User: The target is a YbaK/aminoacyl-tRNA synthetase-associated domain-containing protein from bacteria.

Target sequence: MTPQEQQVATHLASLGIPFTCYEHPPVSTAEEAEKYWAGIDAFHCKNLFLRNQKGDRHYLVIVKHLKRADLRAVADQIGDGRFSFASPERLMTHLGLTPGSVSPFGLINDADHGVRVVLDRDLKAATLVSFHPNINTATITLTWADFLRFLESCGNRVLYVTV

Starting nanobody, numbered sequentially: QVQLVESGGGLVQTGGSLRLSCAASGRTDFLLVMGWFRQAPGKEREFVSSINWNNGRTFYANSVKGRFTISRDNAKNTVYLQMNSLKAEDTAVYYCAAFDLRSRGFNVWEAYLYWGQGTQVTVSS

The predicted pose of the binder on its target:
Amino acid sequence: MTPQEQQVATHLASLGIPFTCYEHPPVSTAEEAEKYWAGIDAFHCKNLFLRNQKGDRHYLVIVKHLKRADLRAVADQIGDGRFSFASPERLMTHLGLTPGSVSPFGLINDADHGVRVVLDRDLKAATLVSFHPNINTATITLTWADFLRFLESCGNRVLYVTV
Amino acid sequence: QVQLVESGGGLVQTGGSLRLSCAASGRTDFLLVMGWFRQAPGKEREFVSSINWNNGRTFYANSVKGRFTISRDNAKNTVYLQMNSLKAEDTAVYYCAAFDLRSRGFNVWEAYLYWGQGTQVTVSS
């Protein structure tokens, strides 16, 4: 278990959240990960780290991995101007993550709770959801309800949109 | 392999106190988190409290905050749950559980692999 995995796993366990962690070779995209996810019955998620046009607000948008996210439609629902992908530097600064490892568990590193979490409403249908544990060599599954408990513990603002 | 043994359960009146203990034995050098869960008849098991074995950081379910305190004695590999201001809804079997670094095999880990047998807490009016 890598240090990043152990940090996430220990944090979830401390919250009393059951989970399963699967290790696999490195993957950088949801498409690359799909061959390792085939035997795991969960809503596999992709995570888009975005910023507003001013660059003073950051958003973590979470959707099912096969869903195409229209960034303009998401931005219109939120009302904070146009969105673009945040740079790798911004990703490291706010979530302590590198490209290819974007995960909501990076919120553990967001000391100011400034990143806003944006959930696709379709995720409410999930029994299990999956995410990288801040490293692209593993995948964690947990229940949707327990994922919401994790988000509550982080204290970041959570918004729902229709993607 | 880790073995967990709870003790300290019993019958207590509303407003009373109990202290639960959980002793860990066996291969304990890889423990990361120890915690308490409870299960009332006909309900799902729920989280109560946890303590990080290395840094002592604690967490509590909202239903027990301010009333319960988790602590540890690393020399004895033991965690304690001090339960004050007990209510009827605290009646349950209380389980100790542990998460450690060991894999289940095949590059898979599960949270809270080790569980005790449970100890009954009954709060009467």

Reply: Every structure and change in binding here is a prediction, not a measurement.

User: Is N52H favourable or unfavourable for binding?

Reply: Unfavourable, by prediction. Binder Asn52 in CDR2 grazes target Thr10, and histidine grazes Ser14 too. The pose shifts, with some packing gained and some lost, and binder Asn107 loses its backbone hydrogen bond to target Glu23. The larger ring may nudge the binder out of place.

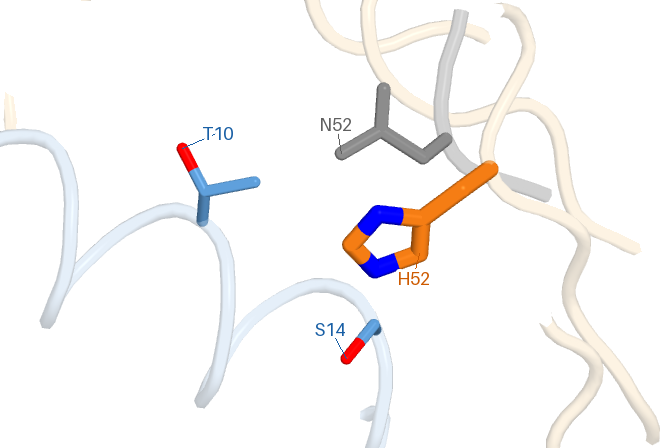
N52H near target Thr10 and Ser14, with the old side chain gray, the new one orange and target residues blue. Each close-up shows one of several predicted models, with close polar atoms joined by dashes; some don't hold up in repeat predictions, and the text doesn't count them.

User: After W109P, how well does the nanobody bind?

Reply: Probably far less well than the running best, still the starting design. Binder Trp109 in CDR3 packs against target Met1, Cys21 and Glu23, and its backbone hydrogen-bonds to that of Cys21. No reliable pose emerges with proline, which lacks both the large ring and a backbone NH and plausibly disrupts pairing with this target strand.

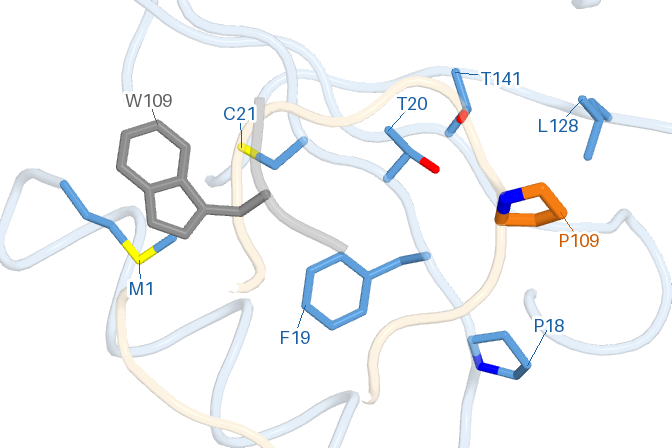
W109P laid onto the earlier pose, near target Met1, Phe19 and Cys21.

User: Does binding go down with S50V?

Reply: Yes, predicted binding falls sharply. Binder Ser50 in CDR2 rests against target Ser14 at a helix end and hydrogen-bonds to its backbone. Valine is branched and has no hydroxyl for that bond, which may be why the mutant finds no convincing pose.

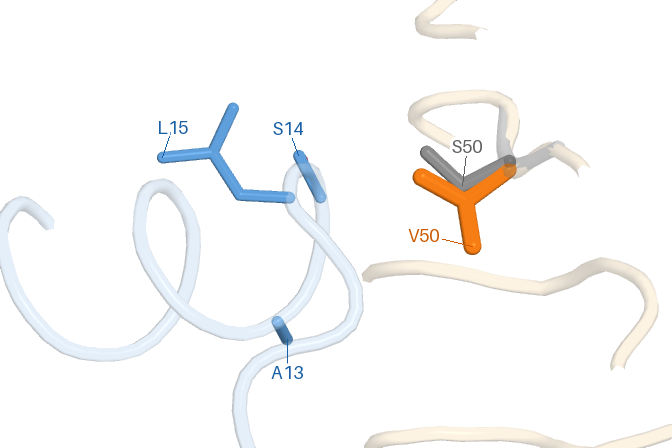
S50V laid onto the earlier pose, beside target Ala13, Ser14 and Leu15.

User: Is V33Q favourable or unfavourable?

Reply: Strongly unfavourable in the model. Binder Val33 in CDR1 sits against Ala13 on the target helix. The mutant docks differently, with glutamine touching target Ile40 and Asp41 and hydrogen-bonding to the backbones of Gly39 and Asp41. A longer, polar side chain seems ill suited to the original spot.

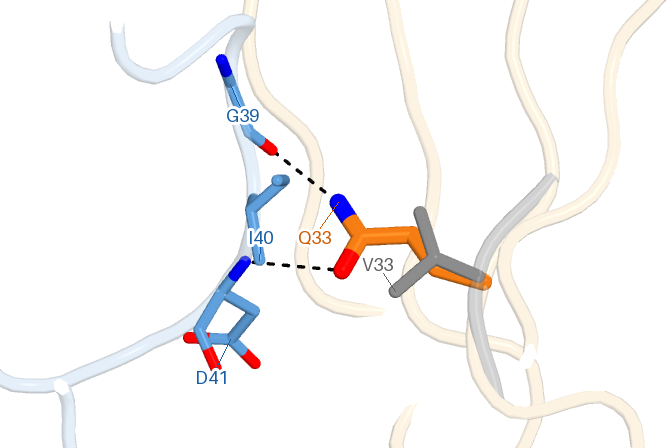
V33Q with target Gly39, Ile40 and Asp41, the old binder laid onto the new pose.

User: How well does it bind after F59L?

Reply: Probably much less well. Binder Phe59 in CDR2 covers target Ser14 and Leu15, whereas leucine reaches only Ser14. Packing on target Gly16, Ala9 and Gln6 also slips elsewhere, suggesting that the broad ring helps seat the binder along the helix.

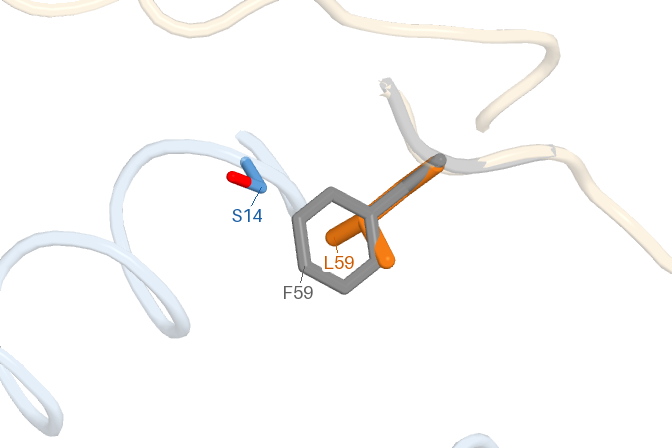
F59L beside target Ser14, the old binder laid onto the new pose.

User: Does S50R lower binding?

Reply: Yes, the predicted drop is large. A long, charged arginine replaces the binder serine that bonds to target Ser14, and no dependable pose results. There is probably too little room against the helix.

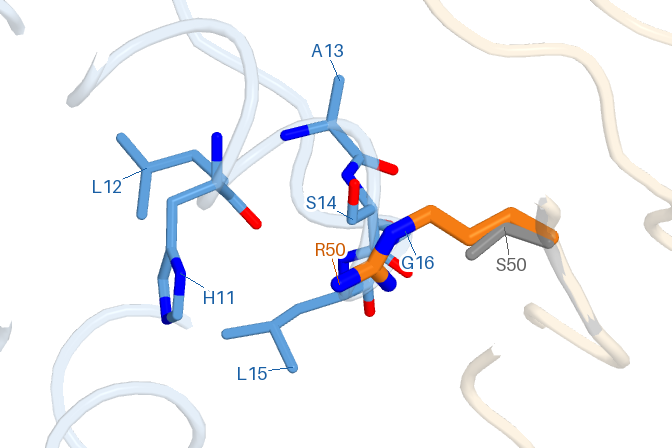
S50R laid onto the earlier pose, near target His11 through Gly16.

User: Would you call L32Y favourable or unfavourable?

Reply: Unfavourable, as computed. Binder Leu32 in CDR1 packs against target Gln6, while tyrosine only brushes Gln6 and Thr10. The flat ring may fit this part of the helix less well than leucine.

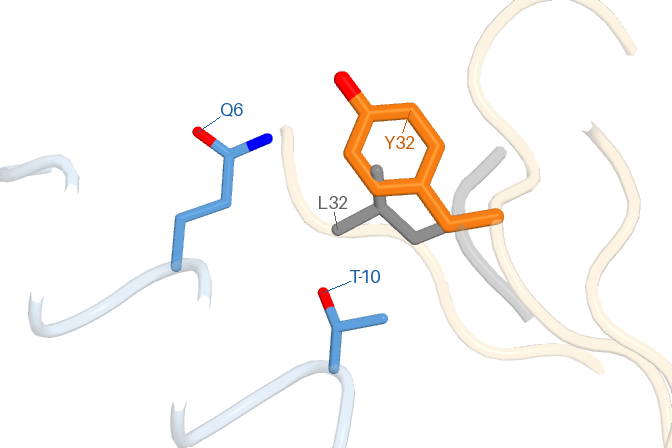
L32Y beside target Gln6 and Thr10.

User: After Y112L, how good is binding?

Reply: Probably weaker than before. Binder Tyr112 in CDR3 lies against target Ala13 and hydrogen-bonds to its backbone. Leucine makes no lasting target contact, and the surrounding packing rearranges. It presumably lacks the reach and the hydroxyl that this spot calls for.

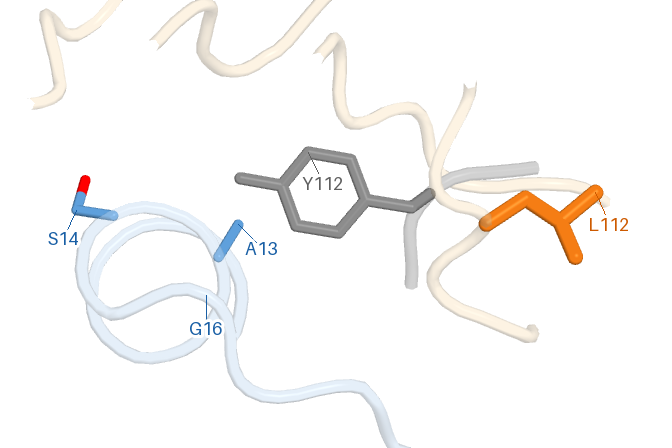
Y112L near target Ala13, Ser14 and Gly16.

User: Does binding drop with V33Y?

Reply: Yes, steeply, according to the prediction. With tyrosine in place of the binder valine on target Ala13, the model cannot settle on a pose. Glutamine and tyrosine are both larger than valine, so space here looks tight.

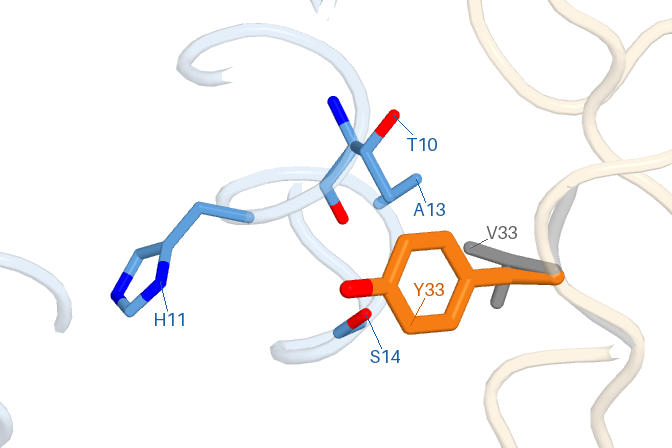
V33Y laid onto the earlier pose, near target Thr10, Ala13 and Ser14.

User: Is S50D favourable or unfavourable?

Reply: It is predicted to be very unfavourable, with no trustworthy pose. Aspartate cannot normally donate a hydrogen bond, and its charge would sit near the backbone oxygens around target Ser14. Taken with valine and arginine, this suggests that binder position 50 needs serine's small size and hydroxyl.

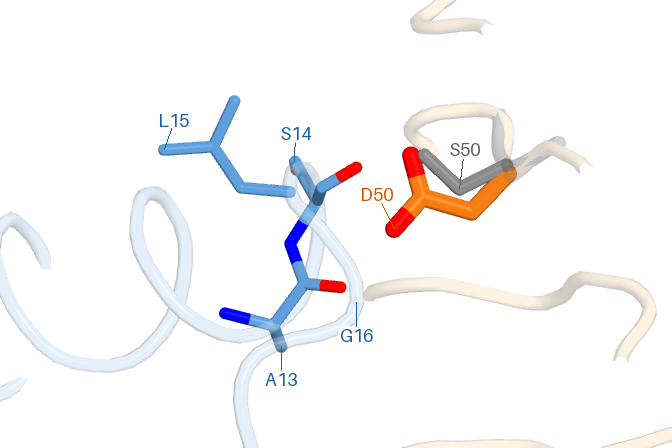
S50D laid onto the earlier pose, beside target Ala13 through Gly16.

User: How well does the nanobody bind after W109Y?

Reply: Probably better than before. Binder Tyr109 keeps tryptophan's contacts with target Met1, Cys21 and Glu23, including the backbone bond. It adds packing on Glu5, Ala9 and Phe19, and a hydrogen bond to Glu5. The narrower ring seems to fit between helix and strand, its hydroxyl reaching the carboxylate. This mutant becomes the running best.

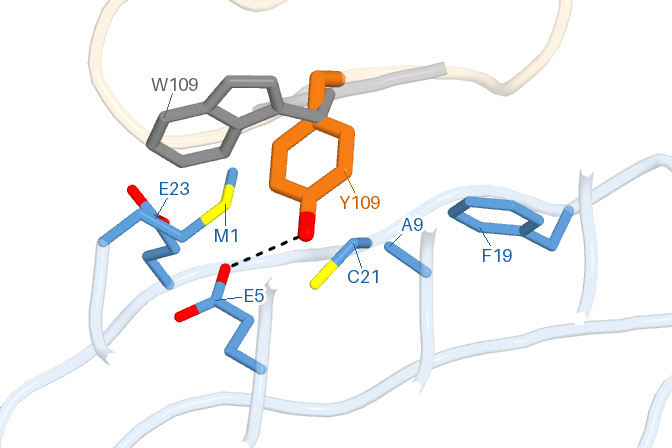
W109Y among target Met1, Glu5, Ala9, Phe19, Cys21 and Glu23.

User: Does adding L113A make binding go down?

Reply: No, predicted binding goes up. Neither leucine nor alanine at this binder CDR3 position holds a steady contact with the target, so the contacts do not explain the gain. The running best now carries W109Y and L113A.

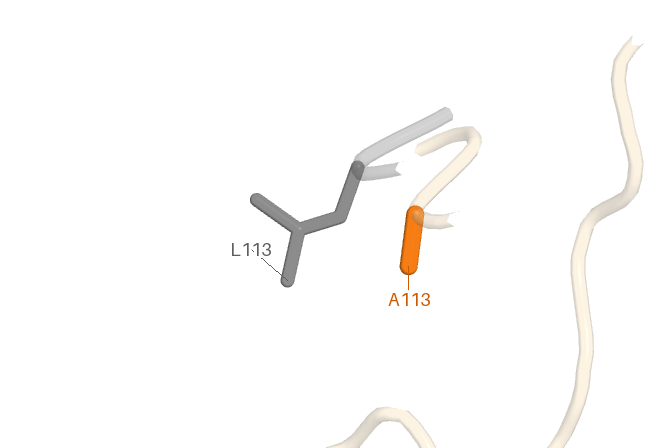
L113A, with no target residue close enough to be drawn.

User: Is F106S on top of those favourable or unfavourable?

Reply: Favourable, the model says. Binder Phe106 in CDR3 has no stable target contact, and serine merely skims target Glu23. However, binder Arg102 gains a salt bridge to Glu23, and binder Leu32 regains its packing on Gln6. Removing the ring may let the loop settle differently. F106S joins the running best.

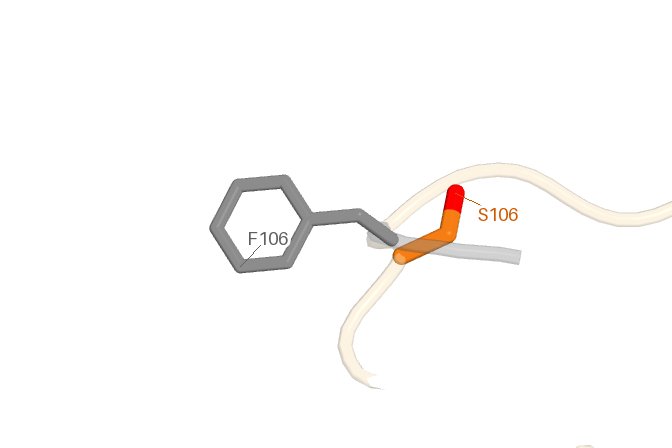
F106S, with no target residue near enough to show.

User: After L32F, how well does it bind?

Reply: Probably far less well than the running best. Binder Phe32 packs on target Thr10 as well as leucine's partner, Gln6, while the salt bridge to target Glu23 passes from binder Arg102 to Arg104. These contacts do not readily explain so large a loss, though both aromatic replacements here fare worse than leucine.

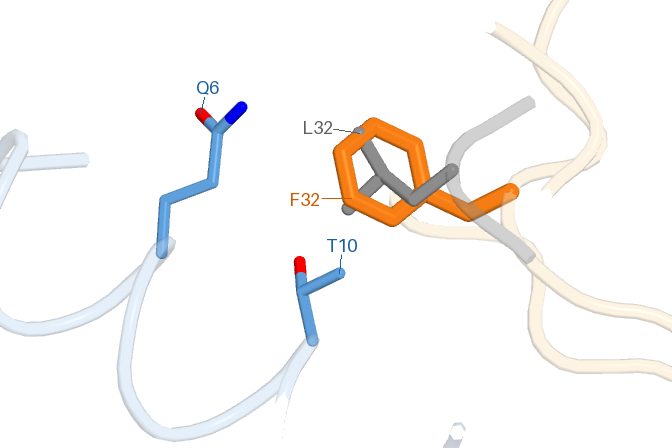
L32F beside target Gln6 and Thr10.

User: Does binding fall with Y109H?

Reply: Yes, it is expected to fall a long way. Binder His109 keeps the backbone bond to target Cys21 and hydrogen-bonds to Glu23, but loses tyrosine's bond to Glu5 and its packing on Phe19 and Cys21. Binder Arg102 also loses its salt bridge, and binder Glu110 leaves target Thr20. The smaller ring probably underfills the site.

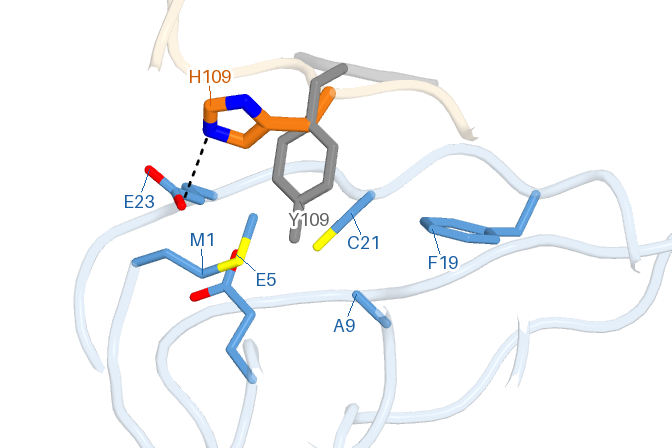
Y109H among target Met1, Glu5, Phe19, Cys21 and Glu23.

User: Is Y109L favourable or unfavourable?

Reply: Strongly unfavourable, by prediction. Of tyrosine's contacts, binder Leu109 retains only the packing on target Met1 and the backbone bond to Cys21, and binder Arg102 loses its salt bridge. Hydrophobicity alone appears insufficient without a large ring.

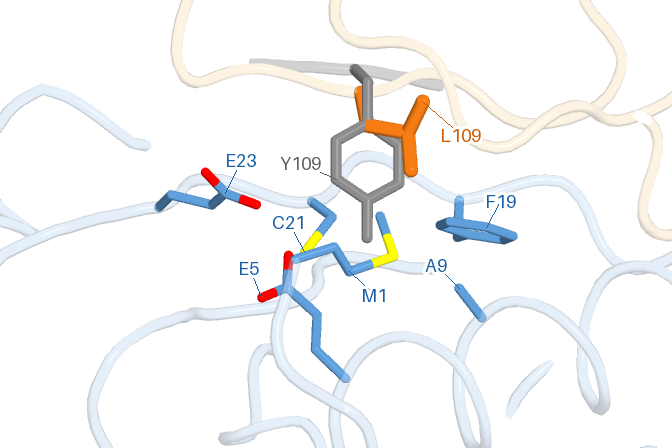
Y109L among target Met1, Glu5, Phe19, Cys21 and Glu23.

User: Which design is best overall, and what does this target want from a binder?

Reply: The best carries W109Y, L113A and F106S. It is predicted to bind far better than the start, with a confidently modelled interface.

Final sequence: QVQLVESGGGLVQTGGSLRLSCAASGRTDFLLVMGWFRQAPGKEREFVSSINWNNGRTFYANSVKGRFTISRDNAKNTVYLQMNSLKAEDTAVYYCAAFDLRSRGSNVYEAYAYWGQGTQVTVSS

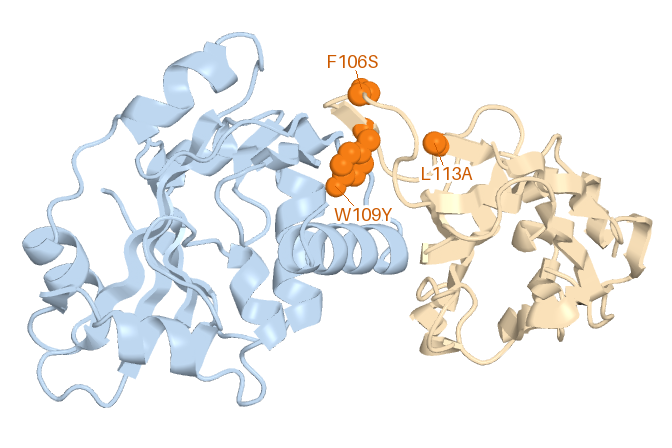
The final complex, target pale blue and binder pale orange, with side chains that differ from the start as orange spheres.

The predictions favour a CDR3 that pairs with the target strand, through backbone bonds from binder Asn107, Tyr109 and Ala111 to target Glu23, Cys21 and Phe19. Binder position 109 needs a large aromatic, preferably tyrosine, which also bonds to target Glu5. Binder Arg102 adds a salt bridge to Glu23, and the small Ser106 and Ala113 are preferred to the original hydrophobic residues, apparently for indirect reasons.

Along the target helix, the predictions favour aliphatic binder residues, Leu32 on Gln6 and Val33 on Ala13, alongside binder Phe59's ring over Ser14 and Leu15. The hydroxyls of binder Ser50 and Tyr112 suit the backbone at the helix end, and binder Phe47, Phe99 and Leu101 supply further packing that no replacement tests.

In the binder, the predictions argue against aromatics at 32, larger residues at 33, bulk or charge at 50, histidine at 52, leucine at 59 or 112, and proline, histidine or leucine at 109.